# Mutating a minibinder against an integrative and conjugative element protein

The target was an integrative and conjugative element protein from Bacilli.

Target sequence: MRSHLGVRLSYEAKYYLESIQALIQEKLDAKINEQDVENLEKATKSYLKEIDNELGATSVTLILKASASSILEEAFEKTKSLSLKDWHKLDNEMKHSISSIPKDKDVGTLSVRFFLENSIITSLEGYQKEFMTSEMVRQVRLSYVIKLVIFGYYKEIMQ

Starting binder sequence: MRRYSIEDIIEVIKIPLGLDKKFDIEVVREKVDPDKGTYEYTLRLFGKPGYDIEIILIVPKKKR

All structures and outcomes below were predicted by computation, and none was checked by experiment.

## 1. G50E and V59A

The mutant combining G50E and V59A was predicted to bind more weakly than the starting design. The binder's loop residue Gly50 had only grazed the target. Glu50 gained a hydrogen bond to target Tyr153 but placed its negative charge beside target Glu74, a plausible source of repulsion. Ala59 touched target Thr58, which binder Pro60 no longer did. The starting sequence remained the working design.

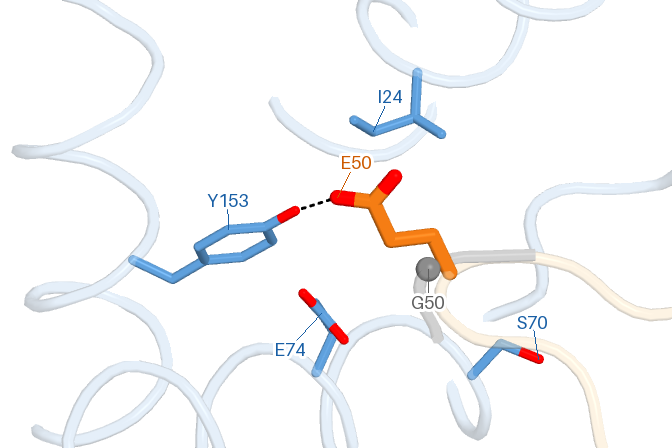
G50E near target Ile24, Ser70, Glu74 and Tyr153, with the old side chain gray, the new one orange and target residues blue. Here and below, any dashes link polar atoms that lie close in one sampled model; the description keeps to bonds found in a majority of the models.

## 2. Y4I and E54Y

Y4I and E54Y left predicted binding essentially unchanged and were not kept. Ile4 lost the tyrosine's hydrogen bond to target Asp52 but reached target Ile51. In the binder's third strand, Tyr54 gave up a salt bridge to target Lys65 while preserving backbone pairing with target Ile63. New nonpolar contacts may have offset the polar losses.

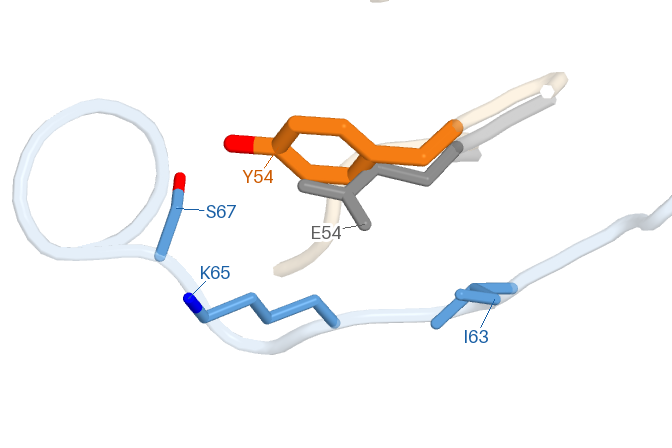
E54Y beside target Ile63, Lys65 and Ser67.

## 3. R3M, L17K and V59F

With R3M, L17K and V59F, the modelled interface deteriorated. Met3 lost the arginine's salt bridges to target Asp52 and Glu54. In the binder's helix, charged Lys17 gave up leucine's hydrophobic contact with target Leu62, and nearby Ile13 and Pro16 also lost contacts. Phe59 settled against target Leu55 and Thr58, apparently without compensating. All three mutations were discarded.

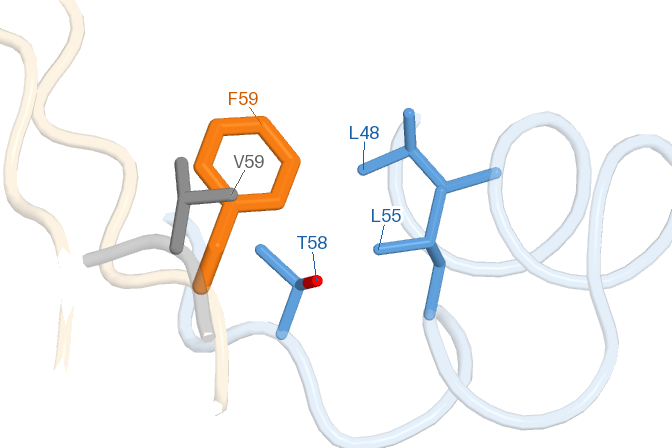
V59F with target Leu48, Leu55 and Thr58.

## 4. Y51W, I53Y and K63R

Y51W, I53Y and K63R made no appreciable difference to predicted binding and were set aside. Like their predecessors, Trp51 lay against target Leu28 and Leu64, and Tyr53 against Leu64, suggesting room for larger rings. Arg63 lost the lysine's contact with target Glu54.

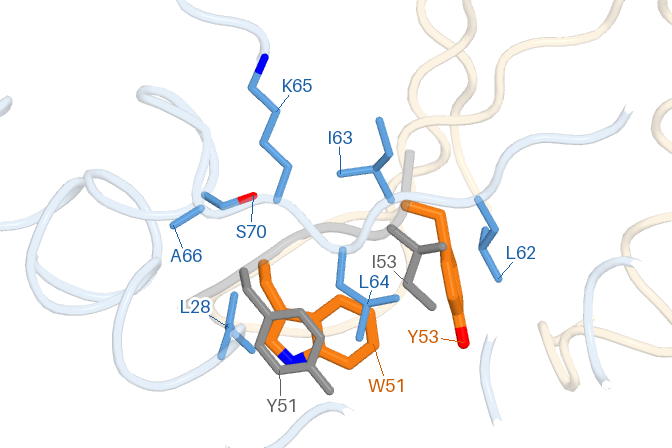
Y51W and I53Y among target residues including Leu28, Leu62 and Leu64.

## 5. V12A and K48F

V12A and K48F were predicted to stabilize the complex, and both entered the working design. Helical Val12 had rested against target Tyr47 and Leu48, which Ala12 only brushed. Loop position 48 of the binder had no persistent contact before or after. Elsewhere, binder Tyr4 reached target Ile51, and the Gly50 backbone hydrogen-bonded to target Ser70. Alanine favors helices more than valine does, which may have helped, but contacts at the mutated positions did not explain the gain.

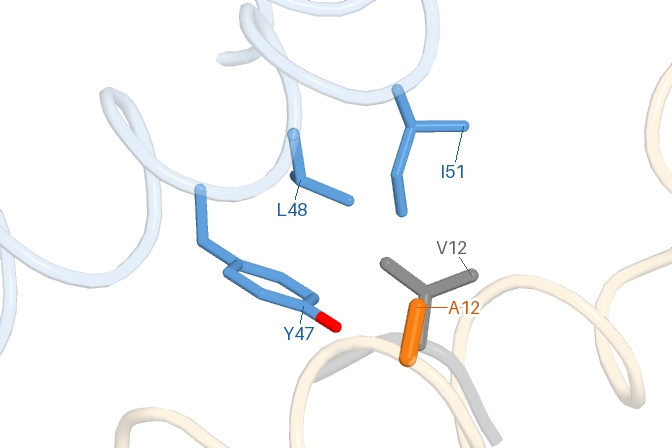
V12A facing target Tyr47, Leu48 and Ile51.

## 6. R2A, D8E, P16A and G50N

The mutant carrying R2A, D8E, P16A and G50N was predicted to bind more tightly and became the working design. Gly50 had offered only a backbone hydrogen bond to target Ser70. Asn50 also bonded there, while fitting against target Ile24, Glu74 and Tyr153 and hydrogen-bonding to that tyrosine. It thus reached the same partner as the earlier glutamate without the negative charge.

Ala16 kept contact with target Tyr47 but lost Ala43 and Thr44; replacing proline may have eased helix formation. Binder positions 2 and 8 made no lasting contacts. Asn50 offered the most visible explanation, although its effect was not isolated.

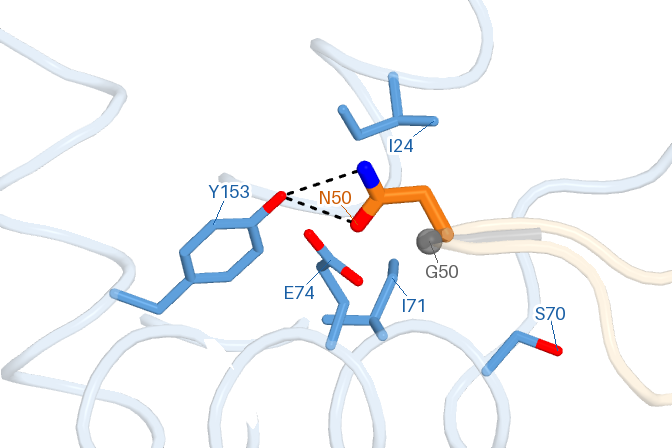
G50N among target Ile24, Ser70, Ile71, Glu74 and Tyr153.

## 7. S5T, L19K, F46Y and I55V

S5T, L19K, F46Y and I55V together were predicted to destabilize the complex severely and were rejected. Binder loop positions 5 and 19 engaged the target in neither version. Tyr46, in the second strand, retained target Arg2 and Phe115 but lost Ser69, while the shorter Val55 still touched target Leu62. These modest changes did not account for so large a decline.

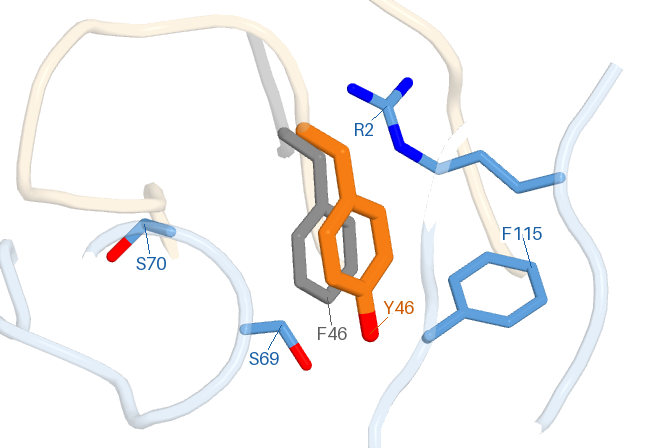
F46Y near target Arg2, Ser69, Ser70 and Phe115.

## 8. R3K and I15K

Predicted binding held steady with R3K and I15K, so the working design was retained. Binder Arg3 no longer had a persistent partner, and Lys3 found none. Lys15 lay against target Tyr47 as isoleucine had, plausibly using the hydrocarbon portion of its side chain.

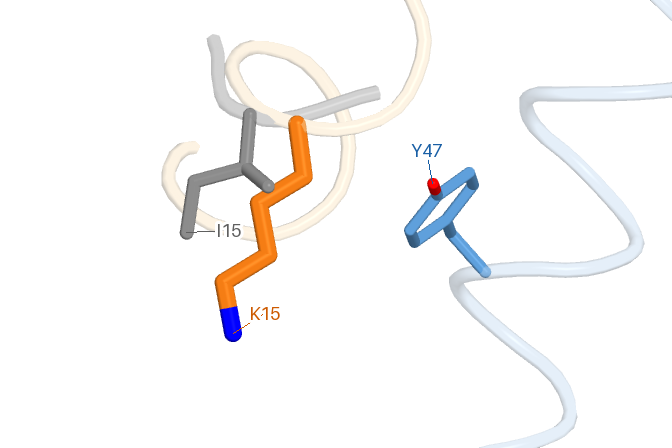
I15K beside target Tyr47.

## 9. T42I, F46Y, N50G and D52S

Combining T42I, F46Y, N50G and D52S weakened predicted binding, and the mutant was dropped. Restoring Gly50 removed the hydrogen bonds to target Ser70 and Tyr153 and most of the surrounding packing. Binder Tyr46 and Ser52 kept their predecessors' partners, and position 42 still had none. The loss of Asn50 was therefore the likeliest cause.

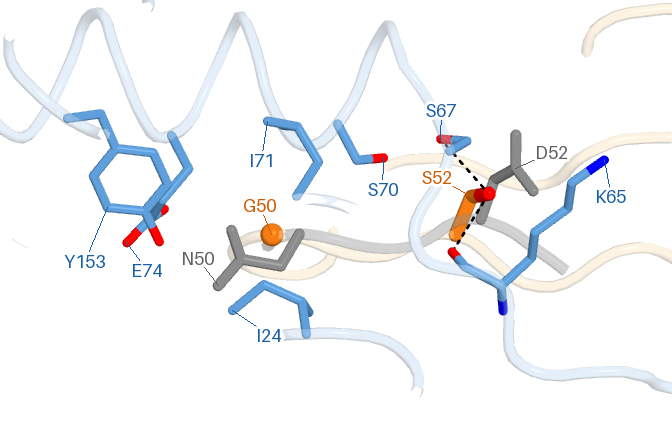
N50G and D52S with target residues including Lys65, Ser67, Ser70 and Tyr153.

## 10. D24N, F46Y and I53V

The modelled interface was neither better nor worse with D24N, F46Y and I53V, and none was adopted. In the first strand, Asn24 replaced a salt bridge to target Arg2 with a hydrogen bond and removed a negative charge near target Glu117, effects that may have cancelled. Val53 still reached target Leu62 and Leu64. Tyr46 again lost target Ser69, suggesting that this loss alone had not caused mutant 7's decline.

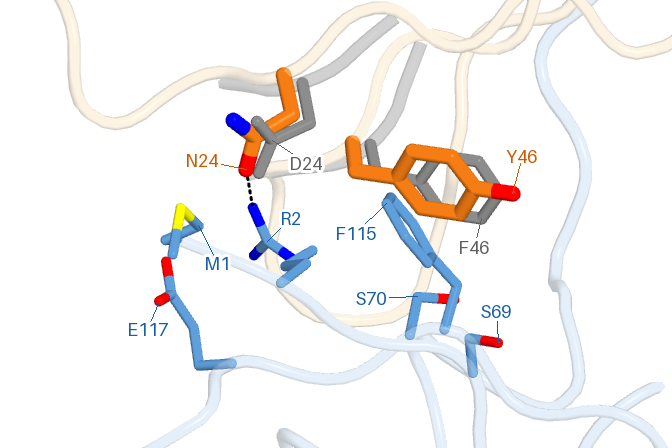
F46Y and D24N near target Arg2, Ser69, Phe115 and Glu117.

## 11. I9V and I15Y

The I9V and I15Y mutant was predicted to bind far more weakly and was discarded. Binder Ile9 had contacted target Leu55, and Ile15 target Tyr47; neither replacement held a stable contact. The binder's helix probably lost part of its hydrophobic grip, although the two mutations' effects could not be separated.

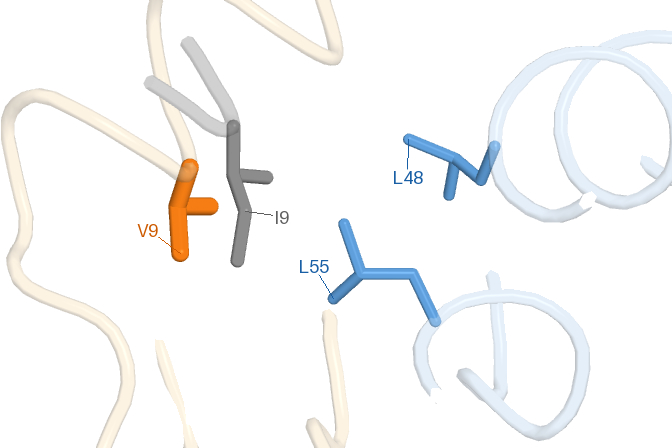
I9V opposite target Leu48 and Leu55.

## 12. I15K, L45A and D52S

With I15K, L45A and D52S, the modelled interface improved, and all three joined the working design. Lys15 retained target Tyr47, while strand position 45 had no regular partner before or after. Like aspartate, Ser52 paired with the backbone of target Lys65 and hydrogen-bonded to target Ser67. Binder Ala12, Ala16 and Asp24 gained contacts with target Leu48, Ala43 and Phe115, respectively. Because I15K and D52S had appeared in mutants that did not improve, an indirect effect of L45A was plausible but unproven.

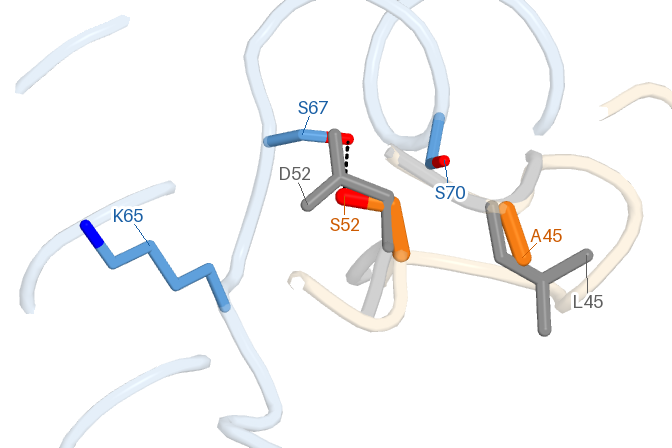
D52S and L45A with target Lys65, Ser67 and Ser70.

## 13. I6L, F23I, F46Y and N50L

I6L, F23I, F46Y and N50L had little net effect on predicted stability and were not carried forward. Leu50 lost the hydrogen bond to target Tyr153 but kept the asparagine's packing partners and added target Ile71, so filling this site may have mattered as much as bonding to it. Binder Tyr46 preserved the existing contacts, and positions 6 and 23 had little or no contact either way.

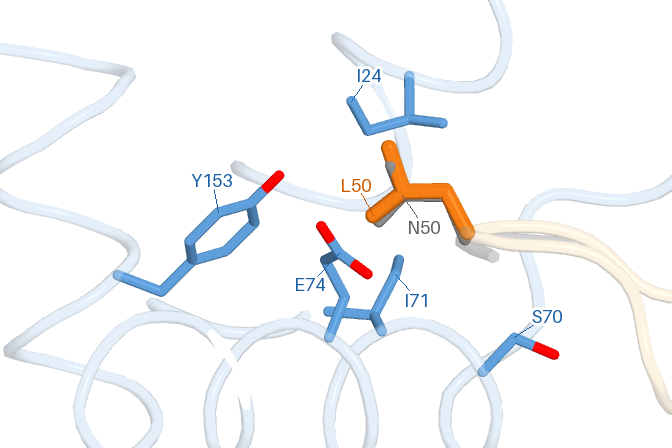
N50L among target Ile24, Ser70, Ile71, Glu74 and Tyr153.

## 14. Y4F, N50D, E54N and I55E

Y4F, N50D, E54N and I55E were predicted to destabilize the complex greatly and were rejected. The mutant could not be placed reliably on the target, so only the former contacts offered clues. Phe4 lacked the hydroxyl that had probably bonded to target Asp52, and Asn54 could not form a salt bridge with target Lys65. In the previous arrangement, Asp50 would have faced the like charge of target Glu74, and Glu55 would have pressed a charge against hydrophobic target Leu62.

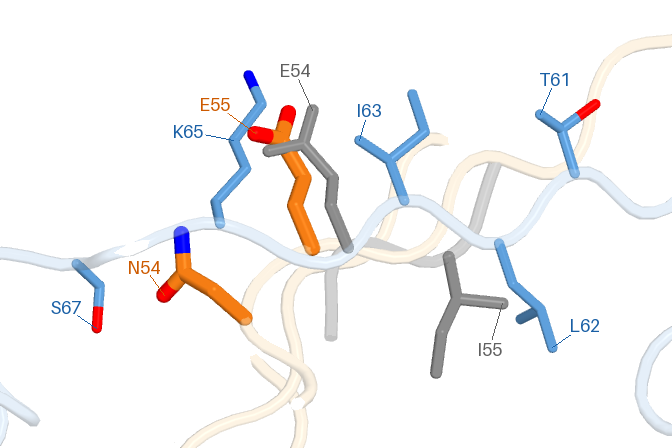
E54N and I55E, with the mutant laid onto the working design's pose, near target Leu62, Ile63 and Lys65.

## 15. K15V, D24Y, G47Q and P49N

K15V, D24Y, G47Q and P49N made the modelled interface deteriorate sharply, and the working design stood. Tyr24 kept target Phe115 but lost the aspartate's contact with target Met1 and its salt bridge and hydrogen bond to target Arg2. Val15 still touched target Tyr47, although the binder's helix lost target Ala43 and Leu48. Binder loop positions 47 and 49 made at most glancing contact. Losses at either the strand or the helix could have been responsible.

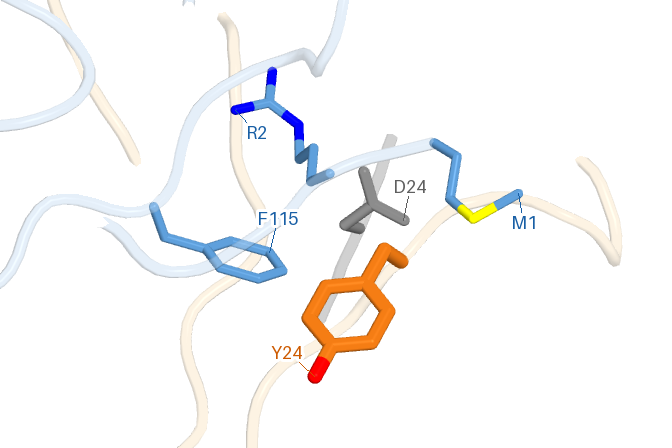
D24Y beside target Met1, Arg2 and Phe115.

## 16. I9Y and D24F

For I9Y with D24F, much weaker binding was predicted, and neither was kept. Tyr9 touched target Leu55 instead of Leu48, and binder Ala12 and Ala16 lost contacts. Phe24 lay against target Arg2 and Phe115 but could not reproduce the aspartate's polar bonds. As in mutant 15, an aromatic residue at position 24 coincided with reduced helix packing, leaving the cause unresolved.

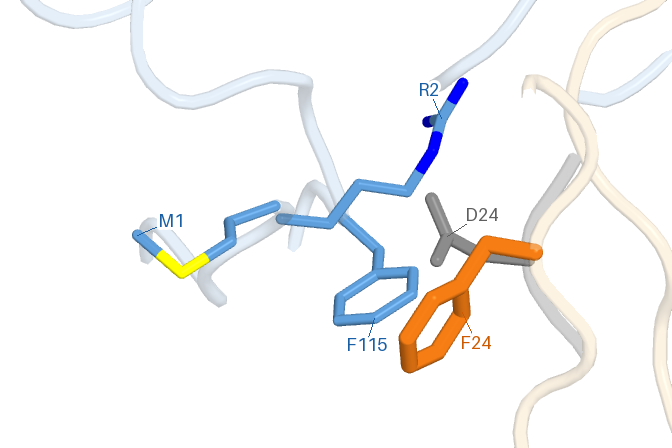
D24F beside target Met1, Arg2 and Phe115.

## The final design and what the target favors

Mutant 12 was the best overall and was predicted to bind far more tightly than the starting design, with a confidently modelled interface. It carried R2A, D8E, V12A, I15K, P16A, L45A, K48F, G50N and D52S.

Final binder sequence: MARYSIEEIIEAIKKALGLDKKFDIEVVREKVDPDKGTYEYTLRAFGFPNYSIEIILIVPKKKR

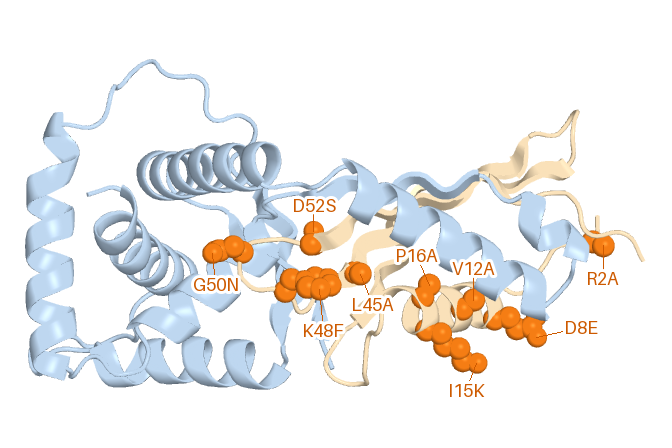
The final complex, with the target pale blue, the binder pale orange and side chains that differ from the start as orange spheres.

The predictions favored a binder strand whose residues 52, 54, 56 and 58 paired with the backbone of target Lys65, Ile63, Thr61 and Ser59. Largely nonpolar side chains at binder positions 51, 53, 55 and 57 covered target Leu64, Leu62 and Val60. Alongside, binder Tyr4 and the helix met the target surface from Leu40 to Leu55. The best helix had isoleucine at 9, alanine at 12 and 16, leucine at 17 and a side chain at 15 able to lie against target Tyr47.

At binder position 50, the predictions favored an uncharged residue that filled the site, such as asparagine or leucine. Near target Arg2 and Phe115, they accepted aspartate or asparagine at binder position 24 and an aromatic ring at 46. They argued against acidic residues at binder positions 50 and 55, lysine at 17, aromatics at 24 and valine or tyrosine at 9, although each of these was tried only alongside other mutations.